Side-chain replacements in a minibinder against a plant globin

A phenylalanine on one of the target's helices sat near the middle of the binding site, with glutamate and tyrosine side chains of the binder gathered around it. The target was a globin family profile domain-containing protein from flowering plants (Mesangiospermae), and the binder had 67 residues. Nothing was measured: all structures and binding effects described here were computed predictions.

Target sequence: MQSIQEKASEWSGVAAADAFAIDDGNIFEALGGTPQPFVDLSTNFYTRVYEDEEEWFREIFAGSKKEDAIQNQYEFLVQRMGGPPLFSQRRGHPALIARHRPFPVTHQAAERWLHHMQQALNTTASIDADSKTKMLNFFRHTAYFLVAGNEMTRQQSQGVTCKHATSKPAE

Starting binder sequence: QSKEEIIKFLEKLLEIIEKILKFLYKFIEENEGKIDKEVIRKIVDIIEYLEYAKVDVERLIRRYRRQ

Predicted complex (target, then binder):
């Protein structure tokens, strides 16, 4: 059986070395050692998501308040990029597959999520180009890690295929 | 204890994590459709934790080799 990590690399087109280049240094410190760049990024991202013209995509996020989604995401990103453990202190283990299990995490949803994240990164001036590249590689690989993890649990359920795409709220 | 001994420890840890992962993936493959979905979900959660632990161990090895 191919591992979730191997599927993530294959489907994303991002090698593990590039996906985890975020760990070669401390991006949180490189961006000034405050949460604000990640707050800005998550705000830009979720503004795009909640204003997306495609109903199937917006509906994935309908059960969450925009402000809560922003907070969950920037706390995770601060922690993941080498900052203080804001997410874990409030919500415990990130548990990405489990936290996304209620949502249909599909290839289509992953690509639309990544499109919005790429655009949010491009419009967040407080994040330098090198950090943007590393973060996008991490996001792309992680998105498909979640798709692969969801497929592994869904195949066991013999569930009806949902036409709606799955979201990846940060948490 | 030396840098080389720490790297050897980390390489052994990595090997153990990889063996556990192989065991868990094999269990899921062999029991597809035969066991409770909650058990599969918990095993997949454990797999996630170990996959990211593997990444962390690989990062530590690279750091020690660069010194």
């Amino acid at each position: 059986m191919q591992s979730i990590q191997e599927k993530a690399s294959e489907w994303s087109g991002v090698a593990a070395a590039d996906a985890f280049a975020i760990d070669d240094g401390n991006i949180f410190e490189a961006l000034g050692g405050t949460p604000q760049p990640f707050v800005d990024l998550s705000t830009n991202f979720y503004t795009r998501v909640y204003e997306d013209e495609e109903e199937w995509f917006r509906e994935i996020f309908a059960g969450s308040k925009k402000e809560d989604a922003i907070q969950n995401q920037y706390e995770f990103l601060v922690q993941r990029m080498g900052g203080p453990p804001l997410f874990s202190q409030r919500r415990g283990h990130p548990a990405l597959i489990a936290r996304h299990r209620p949502f249909p995490v599909t290839h289509q949803a992953a690509e639309r999520w990544l499109h919005h994240m790429q655009q949010a990164l491009n419009t967040t001036a407080s994040i330098d180009a090198d950090s943007k590249t590393k973060m996008l590689n991490f996001f792309r690989h992680t998105a498909y890690f979640l798709v692969a993890g969801n497929e592994m649990t869904r195949q066991q359920s013999q569930g009806v295929t949902c036409k709606h795409a799955t979201s990846k709220p940060a948490e | 204890q030396s840098k080389e001994e720490i790297i050897k420890f980390l390489e052994k840890l990595l090997e153990i994590i990889e063996k556990i992962l192989k065991f868990l993936y094999k269990f899921i493959e062999e029991n597809e459709g035969k066991i409770d979905k909650e058990v599969i979900r918990k095993i997949v959660d454990i797999i996630e934790y170990l996959e990211y632990a593997k990444v962390d161990v690989e990062r530590l090895i690279r750091r020690y080799r660069r010194q």

In the starting model, the binder's first helix lay against the target's N-terminus and Met152. Its second helix ran from target Arg101 past Ile97 and that central phenylalanine, Phe145, to Phe20 and Asp23. Each candidate was made from the best design so far, called the parent, and compared with it. Replacements always refer to the binder.

The first candidate, R41Y+E48T, was predicted to bind far more weakly than the parent. No reliable pose emerged. Binder Arg41 had lain beside the like-charged target Arg101, while binder Glu48 had packed against target Phe145 and hydrogen-bonded to the backbone of Leu96 and Ile97. Threonine was probably too short for those bonds, although the two replacements were not tested apart.

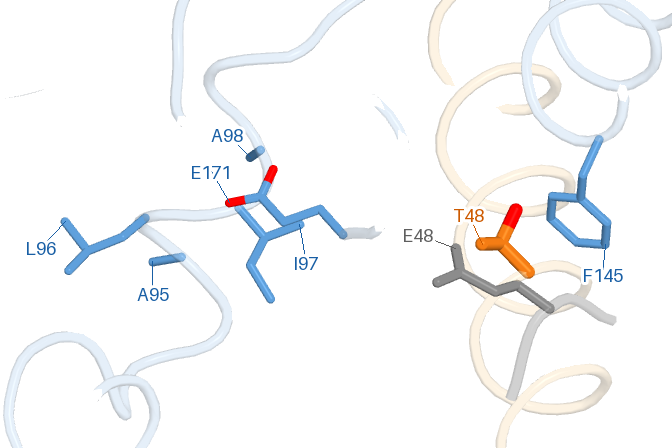
E48T near target Ala95, Leu96, Ile97 and Phe145, with the old side chain gray, the new one orange and target residues blue. Only one of the repeated predictions is pictured each time, with dashes for its possible hydrogen bonds; the description keeps to bonds found in a majority of the models.

Benchmarked against the parent, K37Q+V55I ranked about equally for predicted binding. Binder Gln37 hydrogen-bonded to the backbone of target Thr153, where lysine had made no lasting contact. Binder Ile55 kept valine's packing on target Phe20 and also reached Gln5. The extra contacts brought no clear benefit, and the parent stayed.

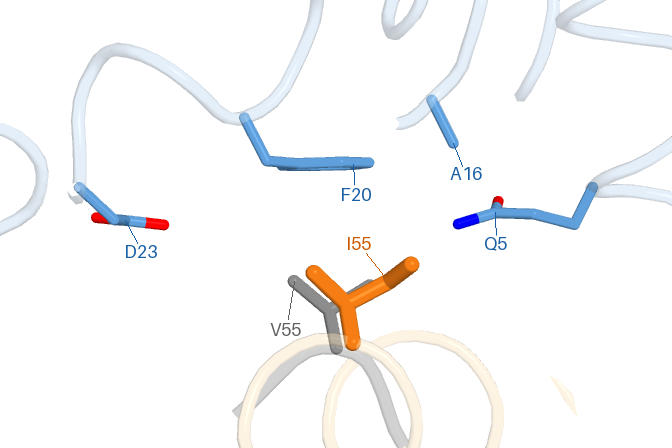
V55I near target Gln5, Phe20 and Asp23.

Variant E51D was predicted to lower affinity. Binder Glu51 had packed against target Phe145; aspartate, one methylene shorter, hydrogen-bonded to target Gln5 instead. Binder Tyr52 left target Phe20 and Phe145 for Pro94, and binder Val55 also lost Phe20. The new polar contact apparently could not repay the lost aromatic packing.

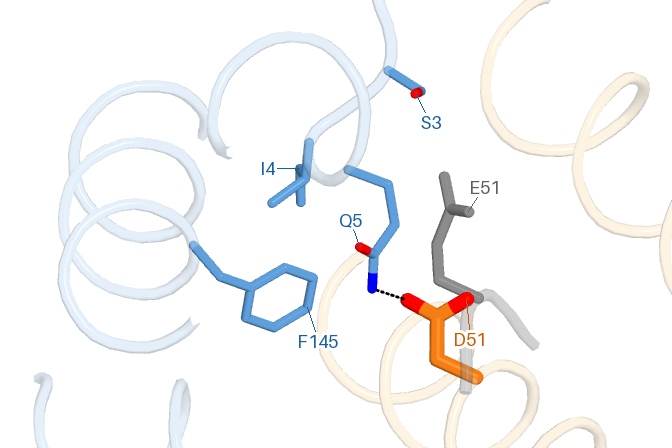
E51D near target Ile4, Gln5 and Phe145.

Y25Q+I40E gave much weaker predicted binding than the parent. The model could not place it with confidence. Binder Tyr25 had packed against target Met1, Ser3, Ile4 and Met152 and hydrogen-bonded to the Ile4 backbone, whereas binder Ile40 had no stable contact. Losing the ring was the likelier cause, though the added charge may have contributed.

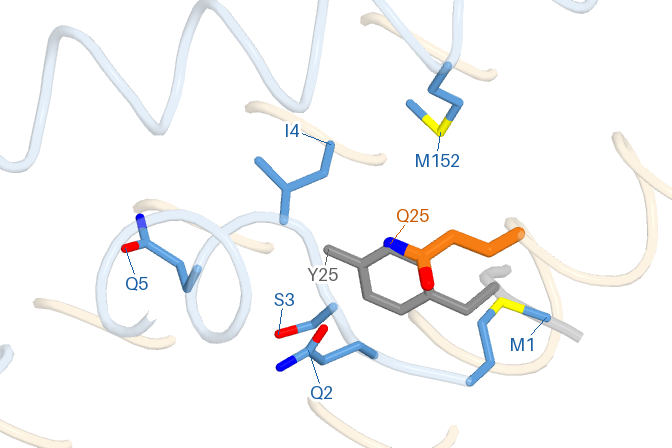
Y25Q near target Met1, Ser3, Ile4 and Met152.

Compared with the parent, V55N ranked lower for predicted binding. Binder Asn55 still touched target Phe20 and added a hydrogen bond to Gln5, but binder Tyr52 lost Phe20 and binder Val44 lost target Ile97. A polar amide probably suited this aromatic neighbor less well than valine or isoleucine.

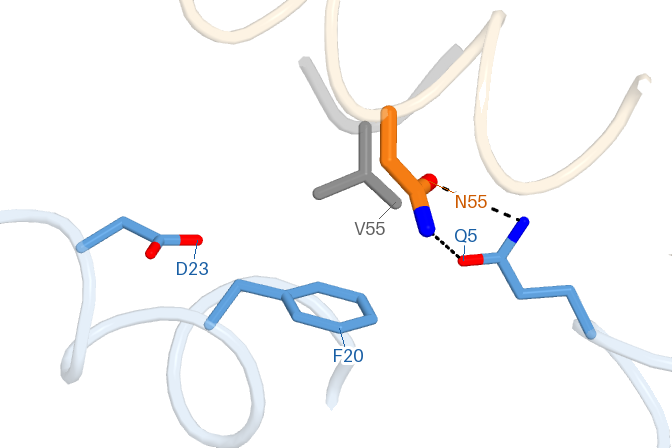
V55N near target Gln5, Phe20 and Asp23.

Variant Y25N+V55L was modelled as strongly affinity-lowering. Its pose was uncertain. Leucine preserved the hydrophobic character of binder position 55, beside target Phe20, so suspicion fell mainly on binder Asn25, which lacked tyrosine's reach and broad surface for covering the target's N-terminus.

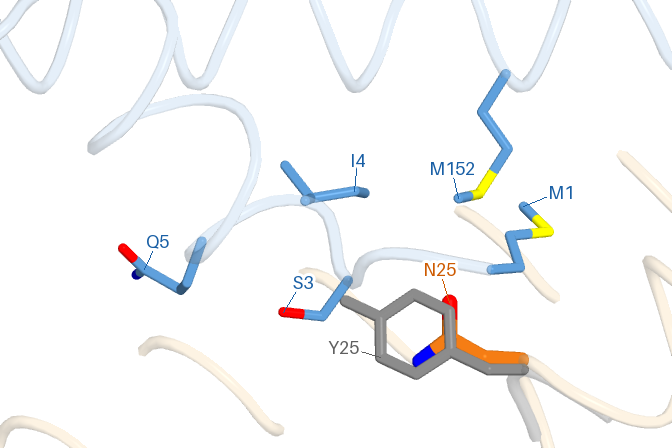
Y25N near target Met1, Ser3, Ile4 and Met152.

N31G+E32S was expected to bind about as strongly as the parent. Neither original residue, at the end of the binder's first helix and the start of its loop, had held the target steadily. Binder Ser32 and the Gly33 backbone now hydrogen-bonded to target Gln156, and binder Ile28 packed against it. Such peripheral bonds may merely replace bonds to water, and the pair was not kept.

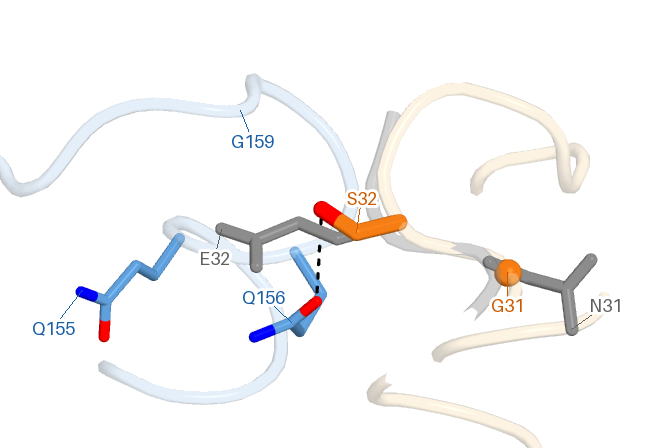
N31G+E32S near target Gln155 and Gln156.

Set against the parent, Y25F ranked far lower for predicted binding. Removing only the hydroxyl of binder Tyr25 left no dependable pose. A ring alone was therefore insufficient, which suggested that the hydrogen bond to the target's Ile4 backbone fixed this end of the binder in place.

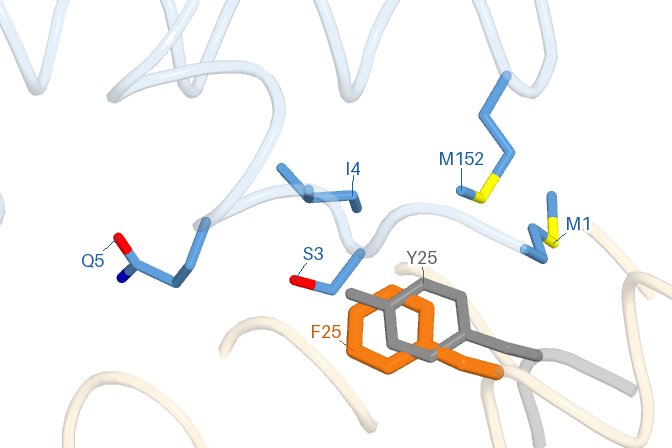
Y25F near target Met1, Ser3, Ile4 and Met152.

Variant V44K was predicted to lower affinity sharply. It found no convincing pose. Binder Val44, on the second helix, had nestled among target Ile97, Met152 and Thr153. This largely nonpolar spot probably offered neither room for a long side chain nor compensation for a buried charge.

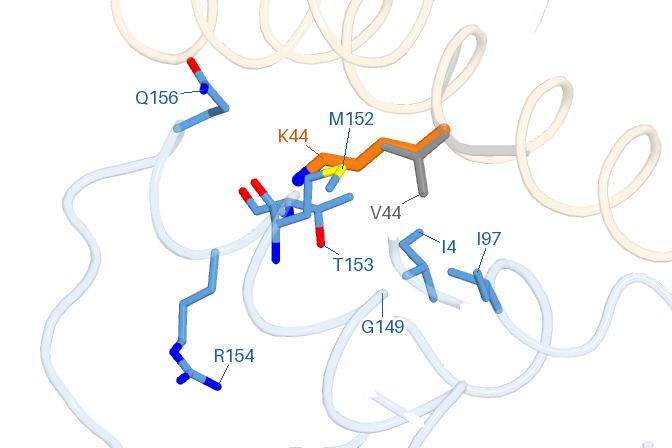
V44K, laid onto the parent's pose, near target Ile97, Gly149, Met152 and Thr153.

I28A+E51Q gave weaker computed binding than the parent. Its placement was unresolved. Alanine shortened binder Ile28, which had packed against target Met152, and glutamine removed the charge of binder Glu51 beside target Phe145. Either could have been responsible.

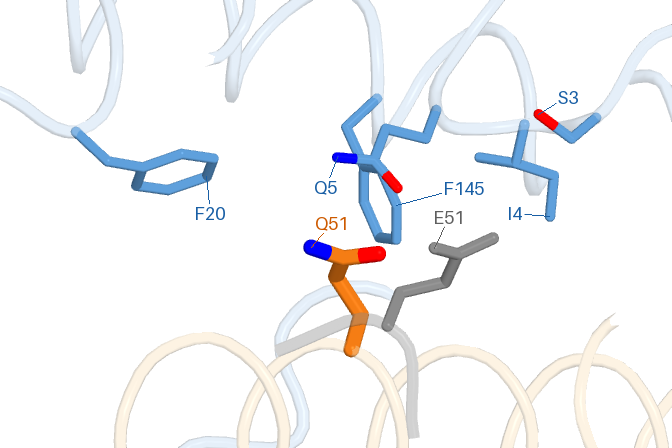
E51Q near target Ile4, Gln5 and Phe145.

Benchmarked against the parent, I40L+D45E ranked higher for predicted binding. Binder Leu40 packed against target Thr153 and Gln155, which isoleucine had not steadily reached. Binder position 45 switched its salt bridge from target Arg101 to Arg99, and binder Arg41 no longer sat against Arg101. Added packing and reduced repulsion were both plausible explanations. This candidate became the parent.

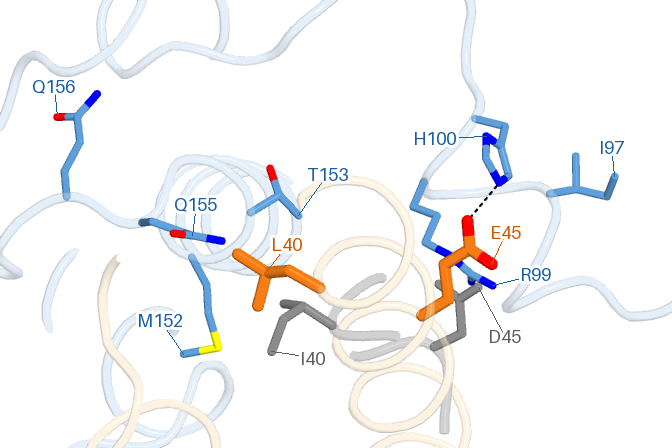
I40L+D45E near target Arg99, Thr153 and Gln155.

Variant E32R+L40K+Y52I was modelled as affinity-preserving. Binder Arg32 packed against target Gln156, while binder Lys40 kept target Thr153 but lost Gln155. Binder Ile52 contacted target Ala95 and Phe145, where this parent's tyrosine had only grazed Ala95. Elsewhere, binder Ile28 lost target Met152. Gains and losses seemed to cancel, and the parent was retained.

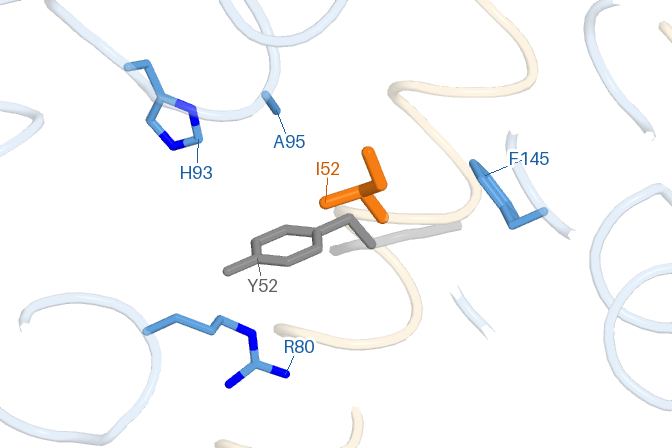
Y52I near target His93, Ala95 and Phe145.

E48V was predicted to bind far more weakly than the parent. Here binder Glu48 had formed a salt bridge with target Arg99 and packed against Phe145. Valine kept only the packing, and the binder shifted. Hydrophobic contact alone appeared unable to substitute for a long side chain with a polar tip.

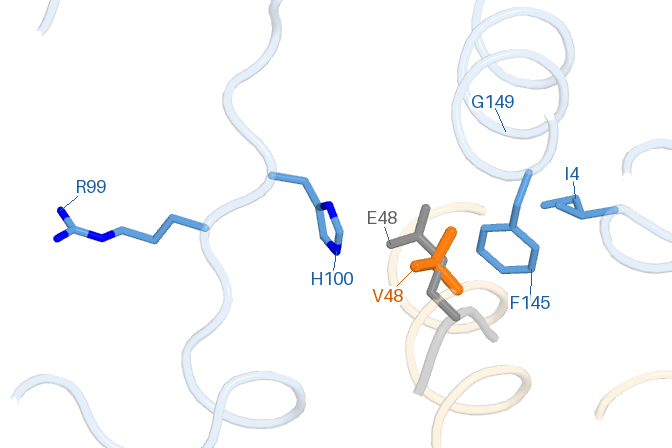
E48V near target Arg99 and Phe145.

Relative to the parent, E32H+G33H+V44R ranked much lower for predicted binding. No trustworthy pose was obtained. Binder Val44 had packed against target Gly149, Met152 and Thr153, and arginine plausibly met the same difficulty as lysine. The loop histidines could also have mattered, since the backbone of binder Gly33 had hydrogen-bonded to target Gln155.

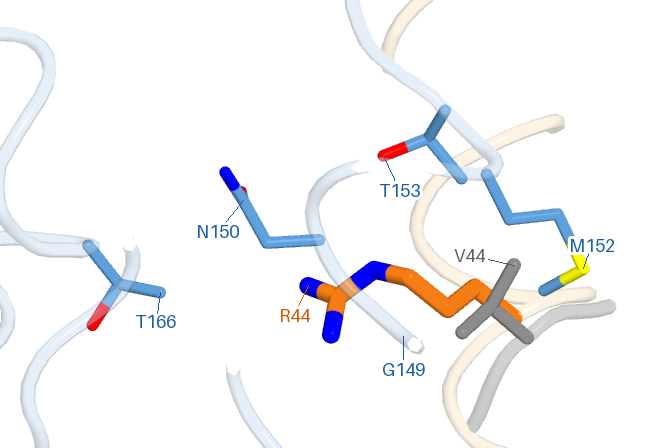
V44R near target Gly149, Met152 and Thr153.

Variant K37Q+E45D+Y49V was predicted to enhance affinity. Binder Gln37, previously a lysine without stable contacts, hydrogen-bonded to target Gln155 and the Thr153 backbone. Restored binder Asp45 bridged to target Arg101 again, and binder Val49 merely brushed target His93, giving up tyrosine's packing on Ala95. Binder Val44 regained target Ile97, although binder Arg41 returned to Arg101's side. No single replacement could be credited, and all were carried into the new parent.

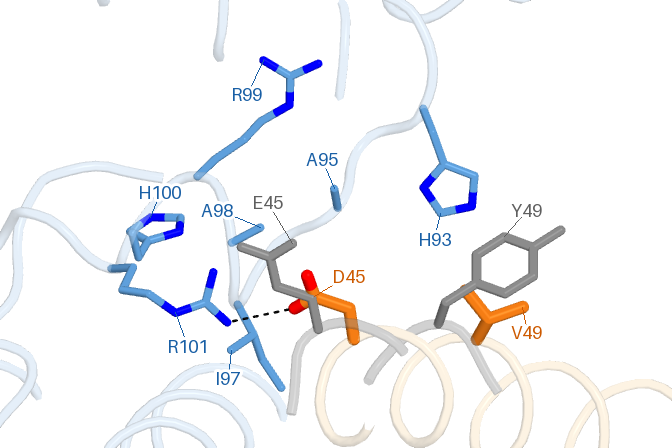
E45D+Y49V near target His93, Ala95, Arg99 and Arg101.

E51Q, now on its own, gave far weaker predicted binding than the parent. Binder Gln51 kept glutamate's packing on target Phe145 but lost Gln5, a small change that did not explain so large an effect. Taken with the aspartate result, it suggested that both length and charge mattered.

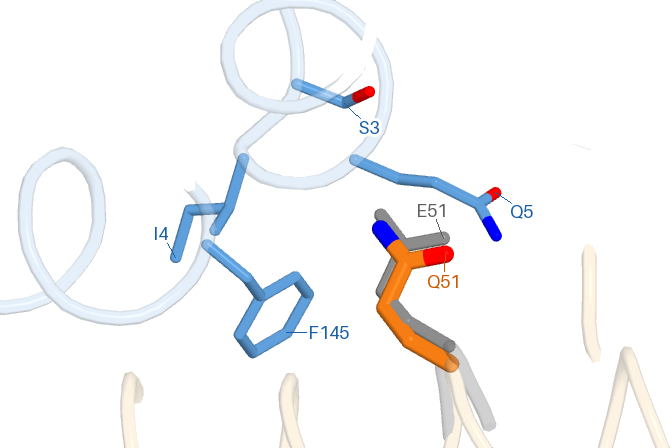
E51Q near target Ser3, Ile4, Gln5 and Phe145.

Benchmarked against the parent, I35L+I47E ranked far lower for predicted binding. Binder loop position 35 lost its backbone hydrogen bond to target Gln155. Binder Ile47 had only grazed target Ile4, and glutamate there made similarly faint contact with Ile4 and Met152. A charge beside these nonpolar residues may have been costly, but its effect was not isolated.

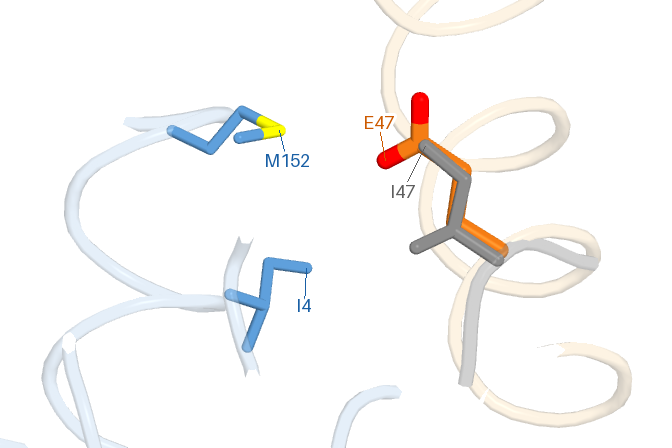
I47E near target Ile4 and Met152.

Variant R41E was modelled as affinity-enhancing. Binder Arg41 had pressed its positive charge against target Arg101; glutamate kept that packing and added Thr153. No salt bridge appeared, so relief of repulsion was the likeliest reason. Farther along the helix, binder Arg59 gained packing and a backbone hydrogen bond with target Phe20. This candidate became the parent.

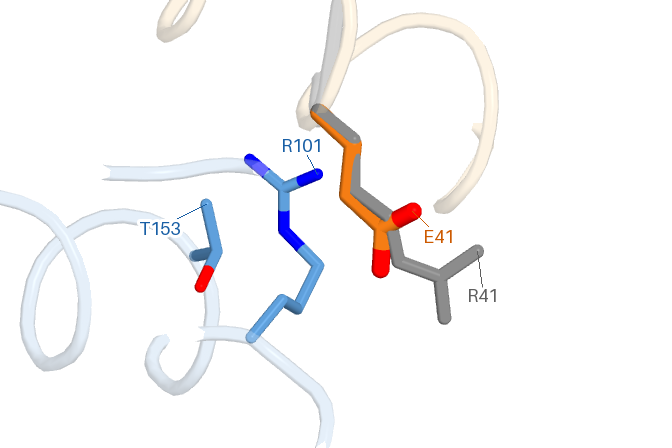
R41E near target Arg101 and Thr153.

D36E was expected to bind about as strongly as the parent. Binder Asp36, in the loop, had just brushed target Gln156, and glutamate made no lasting contact. Binder Glu41 lost target Thr153 with no evident cost. The replacement was not kept.

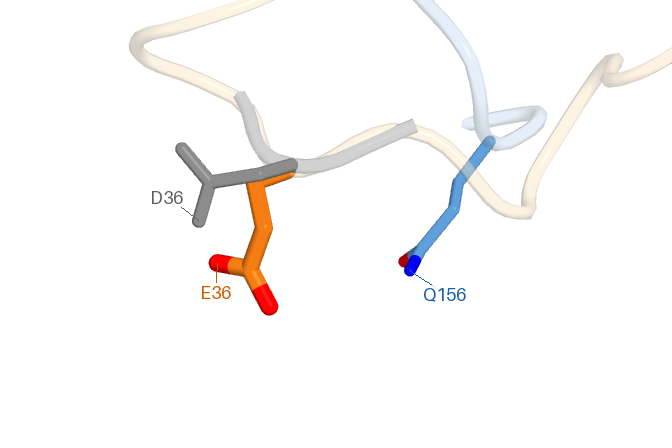
D36E near target Gln156.

The best design overall was the R41E candidate, which differed from the start by K37Q+I40L+R41E+Y49V. It had a confidently modelled interface and was predicted to bind far better than the starting binder.

Final binder sequence: QSKEEIIKFLEKLLEIIEKILKFLYKFIEENEGKIDQEVLEKIVDIIEVLEYAKVDVERLIRRYRRQ

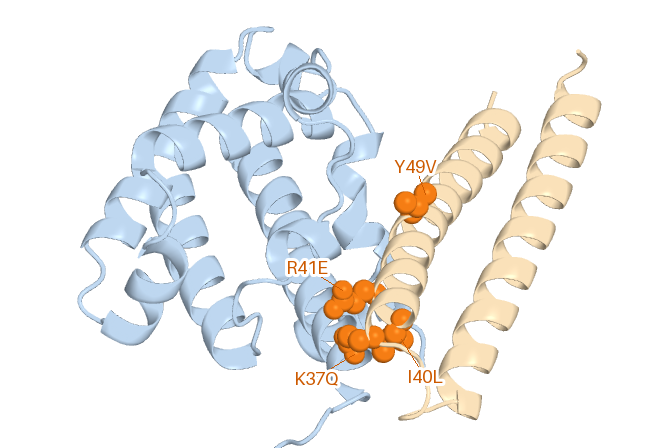
The final complex, with the target pale blue, the binder pale orange and side chains that differ from the start as orange spheres.

The predictions favored a binder that kept its original anchors. These were tyrosine at binder position 25, bonding to the target's Ile4 backbone; compact, nonpolar valine at 44, among target Ile97, Met152 and Thr153; and glutamates at 48 and 51, flanking target Phe145, with the former reaching the target's Leu96 and Ile97 backbone. Valine or isoleucine suited binder position 55 beside target Phe20, and acidic residues at binder positions 41 and 45 suited target Arg101. Binder Gln37 and Leu40 added contacts with target Thr153, though they were only tested alongside other replacements.

The predictions disfavored removing the hydroxyl at binder position 25, placing a long positive side chain at 44, shortening or neutralizing the glutamates at 48 and 51, and setting arginine against target Arg101. New hydrogen bonds to target Gln5 or Gln156 were not enough to improve predicted binding, especially when packing on the target's phenylalanines was lost in exchange.